# Fitting a minibinder to a Fido domain protein

The target, a Fido domain-containing protein from an Armatimonadota bacterium: MIHYLTVQDVLWINQEVTKRVNDFKFAQLEEATYAQYAYGKSKDVLNQAAQFLATFMKLKPFTSGNRATAFIAALTFLKMNGFELALPPEKAQQWVEDILEKRRTPIEAIKEIAIPHPPAHLKPIVRTIVHELIEQYEDTVNALVES

The starting design, a 94-residue minibinder: MSERSKRQIRFLVIAFLLSAFDDEEVDTYEELFEKALKYVKRQLAKEGDSDVDEEDLEEVIEIYLLEELEYLIENGEGDKTRVERFRRILEDAQ

The two are predicted to dock like this:
């Protein structure tokens, strides 16, 4: 079973990374949020995370913090779905910039850092994962908000 | 009202509730509803959305406001004071 972020989660992540409430374009937010879904044989957590990240960065639904929101949301999606992240905090900003500047495809970048991890016996707690990632990648999040 | 407009209003109600109580105290359901209505109207105007019947808008906002209050109470983590305020407001609505 693949776990998905709700629109409540996405809105909350944007507020947490920017530390304020931001306006959004409804059609773009809905499309960006739905980009994480796949059907039948197309279900593949890594491909779905890559699509989610890339679409969100392209559509930019919020007035602020789109890159930081996309970064945290996509990494949260990976951790919800049985992956750990081999992404040192000091390399995270460059990792994002490589995707944005098309030096690496989103799927290549995701595959580089995603490590299969045995899931805990409990359902993932989205807000806990998000807080851990924001703390771990604080410098990158701040840089992405400012850019 | 179209289904797309209802989904848009739902997103706006969610965003409103996530930020509720940050700067202002809200003690009653009626006060919360009036603030939600004001916020939603302001955001719809920014997107150039056309005239929406006021009575329909209020009905849709109330439906989503009550639903999202219940969602936040059941799924709220962290500040127990905030969750308890939402619970009291929901009880006031009934």
């Amino acid at each position: 079973m693949i776990h998905y972020l709700t629109v409540q989660d996405v809105l909350w992540i944007n507020q947490e990374v920017t530390k304020r409430v931001n306006d959004f374009k409804f059609a773009q937010l809905e499309e960006a949020t739905y980009a994480q879904y796949a059907y039948g044989k197309s279900k593949d957590v890594l491909n779905q995370a890559a699509q989610f990240l890339a679409t969100f960065m392209k559509l930019k639904p919020f007035t602020s913090g789109n890159r930081a929101t996309a970064f945290i949301a996509a990494l949260t999606f990976l951790k919800m779905n049985g992956f750990e992240l081999a992404l040192p905090p000091e390399k995270a900003q460059q990792w994002v910039e490589d995707i944005l500047e098309k030096r690496r495809t989103p799927i290549e970048a995701i595959k580089e850092i995603a490590i299969p991890h045995p899931p805990a016996h409990l359902k993932p707690i989205v807000r806990t994962i998000v807080h851990e990632l924001i703390e771990q990648y604080e410098d990158t999040v701040n840089a992405l908000v400012e850019s | 009202m179209s289904e797309r407009s209802k989904r848009q209003i739902r997103f706006l109600v969610i965003a409103f509730l996530l930020s509720a109580f940050d700067d202002e105290e809200v003690d009653t359901y009626e006060e919360l509803f009036e603030k939600a209505l004001k916020y939603v109207k302001r955001q719809l105007a920014k997107e150039g959305d056309s005239d929406v019947d006021e009575e329909d808008l209020e009905e849709v906002i109330e439906i989503y406001l009550l639903e999202e209050l219940e969602y936040l109470i059941e799924n709220g983590e962290g500040d127990k004071t905030r969750v308890e305020r939402f619970r009291r407001i929901l009880e006031d609505a009934q």

The target's site combines helical residues, including Val7, Gln8, Leu11, Trp12, Phe26 and Glu30, with a loop carrying Val21, Asp23 and Phe24. The binder lays its first helix across this largely hydrophobic surface, while its second and third helices add polar contacts and a loop reaches target Arg127. All structures and outcomes here are computed, so treat them as plausible estimates that no experiment has checked.

## Helix 1 and the hydrophobic surface

What happens when the starting design takes F11Y and I14F?

Prediction: the modelled interface improves, and this mutant becomes the working design. Binder Tyr11 keeps the old phenylalanine's packing against target Val7, Phe24, Phe26 and Glu30, gives up Leu29, and hydrogen-bonds to Glu30. Binder Phe14 covers target Gln8 and Leu11, as isoleucine did. A hydroxyl beside a carboxylate and a broader hydrophobic face could each help.

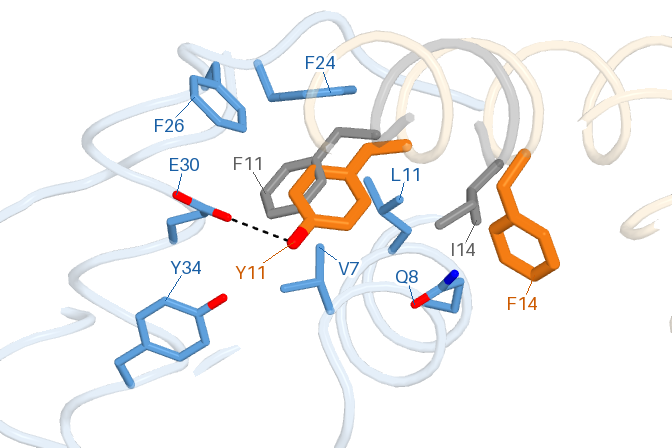
F11Y and I14F near target Val7, Gln8, Leu11, Phe24, Phe26 and Glu30, with old side chains gray, new ones orange and target residues blue. In every panel, a dashed line is a polar contact in that particular model; the description keeps to bonds found in a majority of the models.

How does a mutant with L12P and Y71F fare?

Prediction: it is expected to be a weaker binder, and we set it aside. Binder Pro12 still meets target Phe24, as leucine did, while position 71 in helix 3 goes from grazing target Arg127 to no lasting contact. Proline lacks the backbone NH that a helix uses for hydrogen bonding, so it may distort helix 1.

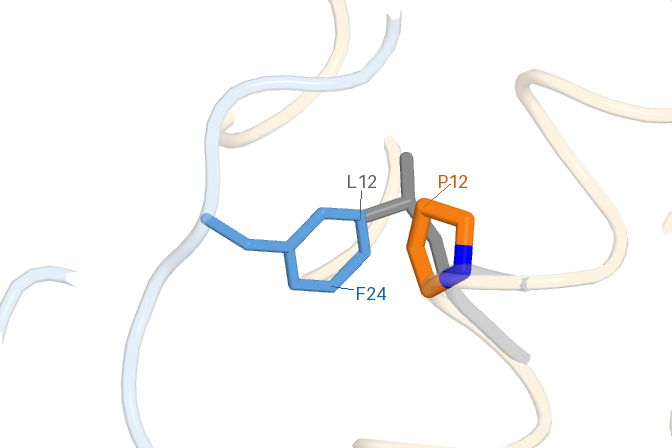
L12P beside target Phe24.

What about A15M together with N75D?

Prediction: the modelled interface deteriorates sharply, so neither change stays. Binder Met15 packs against target Val21 and Phe24, which alanine only brushed. In helix 3, Asp75 replaces a backbone hydrogen bond to target Arg127 with packing and a salt bridge, and binder Tyr71 gains contacts too. However, binder Leu12 leaves target Phe24, and binder Lys46 loses its salt bridge to target Asp23. Perhaps methionine's bulk displaces its neighbours.

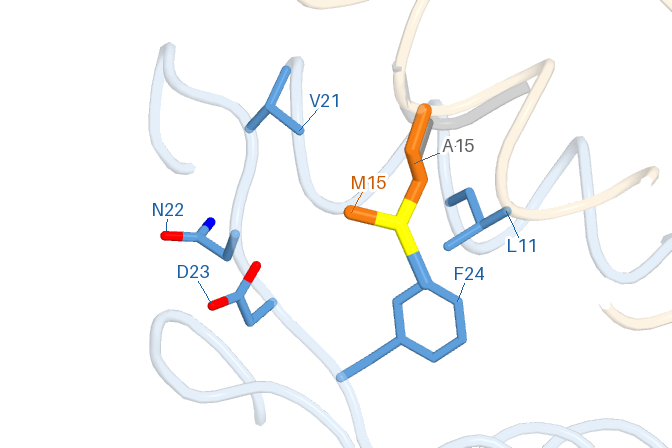
A15M with target Leu11, Val21, Asn22, Asp23 and Phe24.

## Around Phe26, Val21 and Arg127

Do Q8T and E77Q make a difference?

Prediction: a much weaker binder is expected, and the pair is dropped. Binder Thr8 packs against target Phe26, as glutamine did, but the loop's Gln77 hardly reaches target Arg127, where glutamate rested. Removing a negative charge near arginine may hurt, as may putting a beta-branched residue in helix 1.

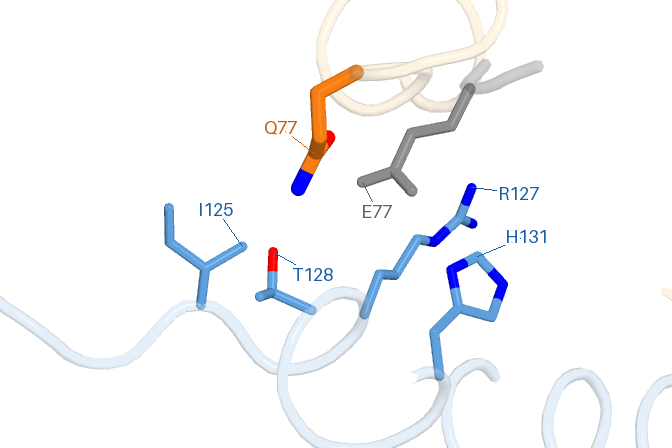
E77Q near target Ile125, Arg127, Thr128 and His131.

What follows from R4K and F14R?

Prediction: the modelled interface deteriorates severely, and the working design stands. Binder Arg4 lay against target Phe26, and binder Phe14 against target Gln8 and Leu11. The mutant cannot be placed reliably, so its contacts are unknown. Burying a charge against leucine is a plausible cause, though lysine may also be a poor substitute at position 4.

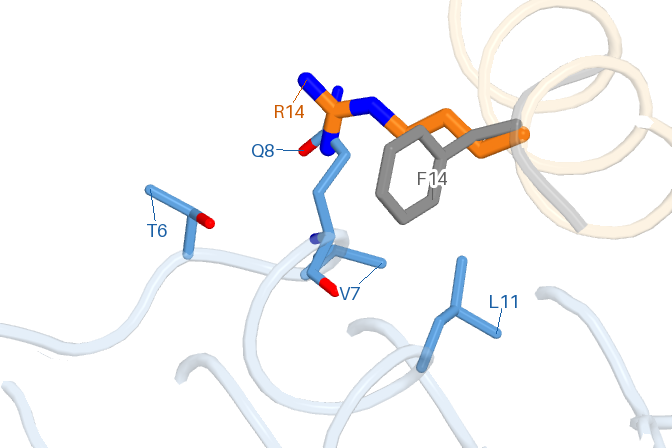
F14R laid onto the earlier design's pose, with target Thr6, Val7, Gln8 and Leu11.

Where do S19I and G76T take us?

Prediction: to what is expected to be a stronger binder, so both changes join the working design. Binder Ile19 meets target Val21, as serine did, but offers it a larger, nonpolar surface. Loop residue 76 only skims target Arg127 before and after. Better hydrophobic matching or a less flexible loop could explain the gain.

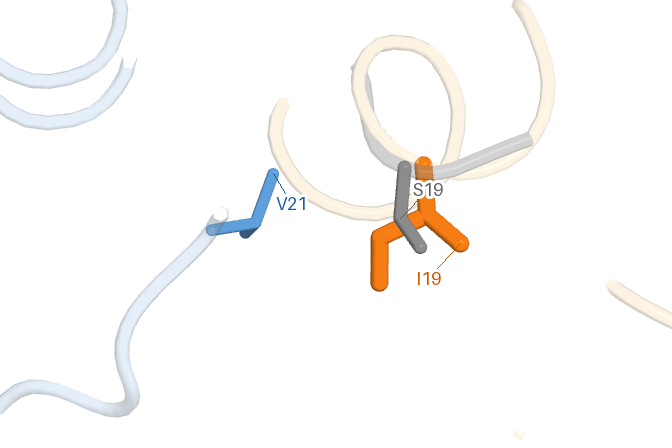
S19I beside target Val21.

## Helix 3 and its neighbours

How does the design respond to Y71E and L72F?

Prediction: the modelled interface improves, and we carry both forward. Binder Tyr71 and Leu72 only brushed target Asp9 and Arg127, respectively, and neither replacement holds a steady target contact. Over in helix 1, binder Phe14 gains target Trp12 and binder Leu18 gains target Leu11. The benefit may therefore be indirect, through how the binder's helices settle together.

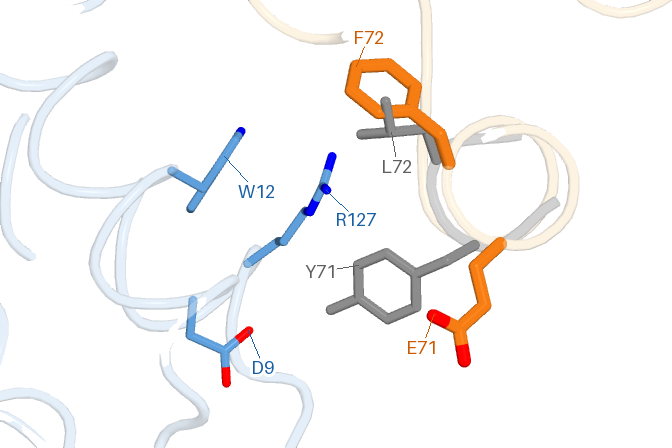
Y71E and L72F with target Asp9, Trp12 and Arg127.

And if the changes are Y11F and E68V?

Prediction: the mutant is expected to bind far more weakly and is discarded. Binder Phe11 keeps target Val7 and Phe26 and adds Gln8, but loses both the packing and the hydrogen bond to Glu30. Val68 cannot make the hydrogen bond that binder Glu68 made to target Gln8. Although binder Arg10 picks up that partner, binder Arg7 and Leu18 each lose a packing contact. The original polar pairings probably matter, but we cannot separate their contributions.

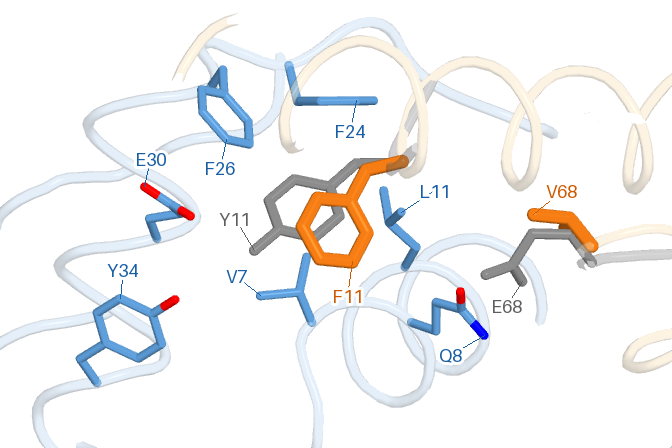
Y11F and E68V with target Val7, Gln8, Leu11, Phe26 and Glu30.

What do S5N in helix 1 and R85L in helix 4 do?

Prediction: the modelled interface holds about level, and the working design stays as it is. Neither position makes lasting contact with the target, before or after, which may explain the tolerance. Binder Leu18 slips off target Leu11 without evident cost.

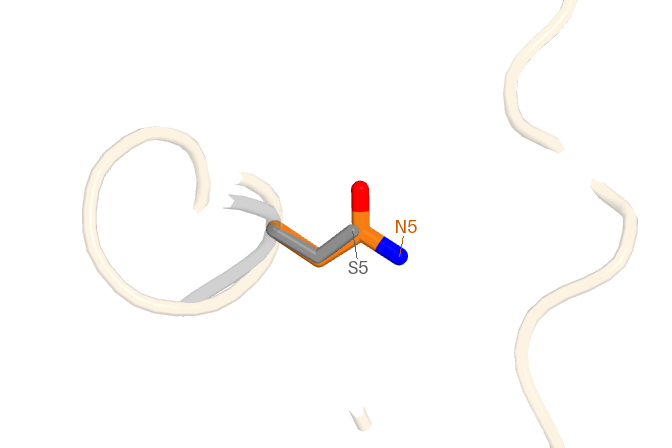
S5N, with no target residue close enough to be drawn.

## Along the face of helix 1

What is the effect of R7G with L12M?

Prediction: the modelled interface deteriorates greatly, and we keep neither. Binder Arg7 both packed against target Phe26 and formed a salt bridge with Glu30, whereas glycine scarcely reaches Phe26. Binder Met12 holds target Phe24 more loosely than leucine did. Binder Tyr11 also loses its packing on Glu30, and binder Glu47 its hydrogen bond to the Phe26 backbone. Losing arginine's double role is a likely cause, and glycine also tends to destabilize helices.

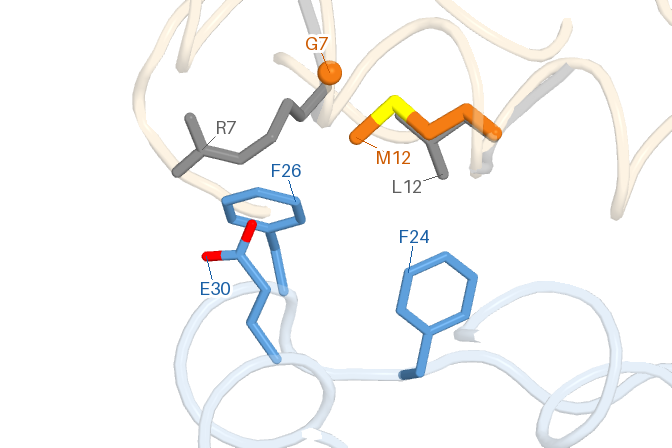
R7G and L12M with target Phe24, Phe26 and Glu30.

How do Q8K and F14L compare with the working design?

Prediction: they give a much weaker expected binder and are left behind. Binder Lys8 maintains the contact with target Phe26. Binder Leu14 keeps target Gln8 and Leu11 but misses Trp12, which phenylalanine reached. Binder Tyr11 gains target Phe24, while binder Glu47 loses its backbone hydrogen bond. The smaller side chain at 14 may leave the surface underfilled.

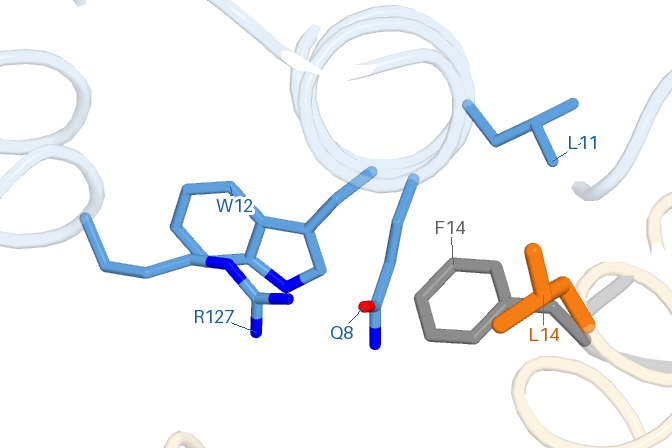
F14L with target Gln8, Leu11, Trp12 and Arg127.

Suppose F14L comes with L18F instead?

Prediction: the modelled interface deteriorates, though less steeply, and this pair is also dropped. Binder Leu14 again misses target Trp12. Binder Phe18 adds target Gln15 to leucine's partners, Leu11, Trp12 and Val21. Binder Tyr11 packs more widely, but binder Glu68 loses its hydrogen bond to target Gln8. Two setbacks involving Leu14 suggest a preference for the ring there, although neither isolates it.

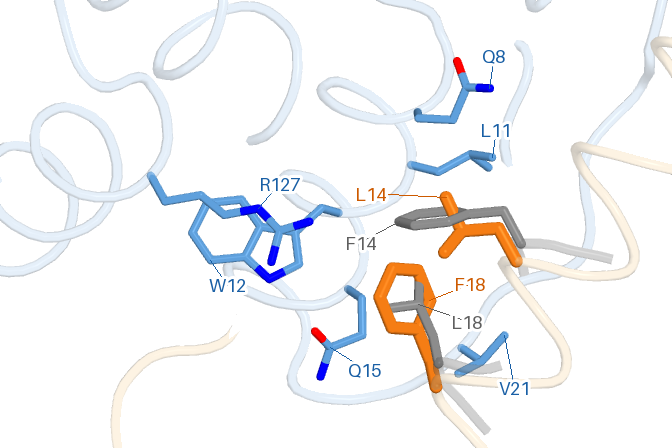
L18F and F14L with target Gln8, Leu11, Trp12, Gln15 and Val21.

What comes of Q8R and D22R?

Prediction: expected binding is essentially unchanged, so we do not adopt them. Binder Arg8 packs against target Phe26, as glutamine did. Binder Arg22 forms a salt bridge with target Glu16, where aspartate had no steady partner. Exposed salt bridges often yield little because water competes for both charges, which may apply here.

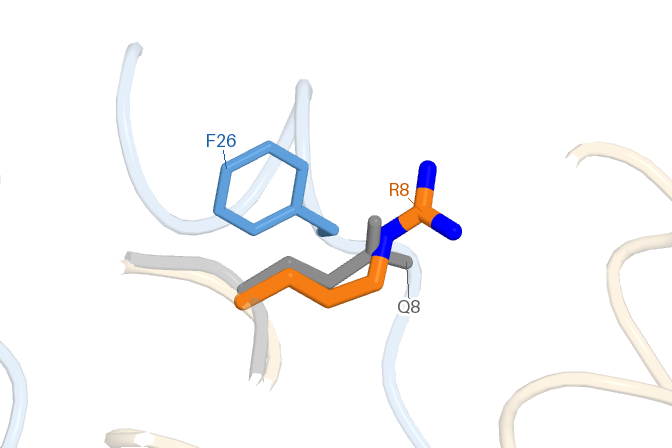
Q8R beside target Phe26.

And when D22R is paired with L18M?

Prediction: the modelled interface stays much the same, as does the working design. Binder Met18 retains leucine's packing on target Leu11, Trp12 and Val21 and adds Gln15. Binder Arg22, in place of the unengaged aspartate, now hydrogen-bonds to target Gln15. Its switch of partner suggests a mobile side chain with little to anchor it.

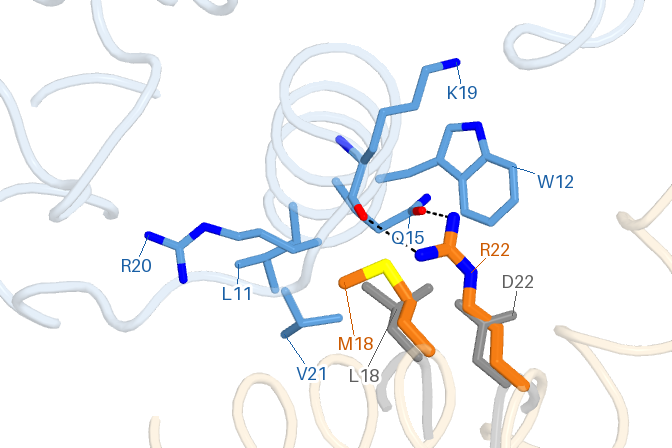
L18M and D22R with target Leu11, Trp12, Gln15 and Val21.

What should we expect of R7N and Q8V?

Prediction: a far weaker binder is expected, and both changes are declined. The short binder Asn7 loses arginine's packing on target Phe26 and its salt bridge, only grazing Glu30. Binder Val8 still contacts Phe26, but binder Arg4 and Glu47 let go of it, and binder Leu18 leaves target Leu11. Binder Tyr11 gains target Phe24. As with glycine, position 7 seems to need arginine's reach and charge, though valine may share the blame.

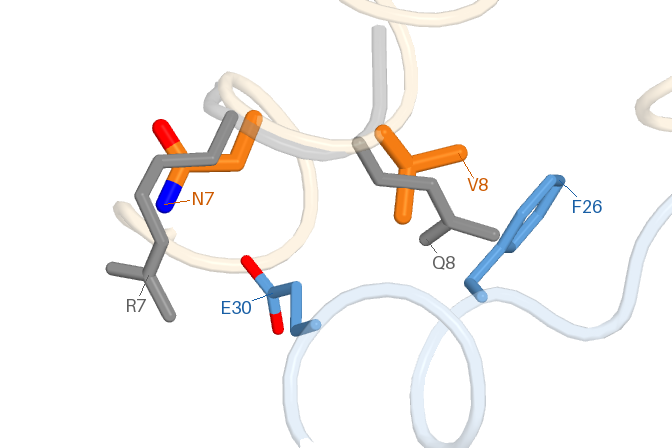
R7N and Q8V with target Phe26 and Glu30.

## What this target asks of a binder

The best design carries F11Y, I14F, S19I, Y71E, L72F and G76T, and its confidently modelled interface improves greatly on the start.

Its sequence: MSERSKRQIRYLVFAFLLIAFDDEEVDTYEELFEKALKYVKRQLAKEGDSDVDEEDLEEVIEIYLLEELEEFIENTEGDKTRVERFRRILEDAQ

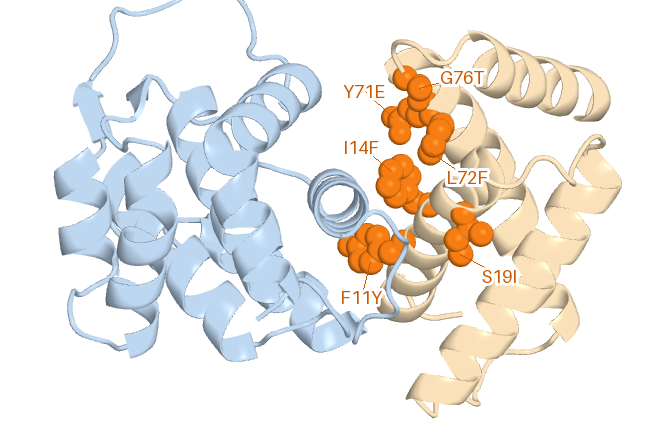
The whole final complex, with the target pale blue, the binder pale orange and side chains that differ from the start as orange spheres.

The predictions favor an intact first helix carrying most of the interface, though the paired changes make each residue's share an inference. Binder Arg4, Arg7 and Gln8 surround target Phe26, while Arg7 and Tyr11 offer target Glu30 a positive charge and a hydroxyl. Further along, they favor hydrophobic side chains: binder Leu12 on target Phe24, an aromatic Phe14 on target Leu11 and Trp12, leucine or methionine at 18, and Ile19 on target Val21.

Polar contacts frame this patch. Binder Lys46 pairs with target Asp23, binder Glu47 with the target Phe26 backbone, and binder Glu68 with target Gln8. In this final model, binder Thr76 also hydrogen-bonds to target Arg127.

The predictions argue against shortening binder position 7, beta-branching at 8, proline at 12, a charged or smaller residue at 14, and bulk at 15. They also disfavor removing the Tyr11 and Glu68 hydrogen bonds together, and show little reward for extra polar contacts at position 22.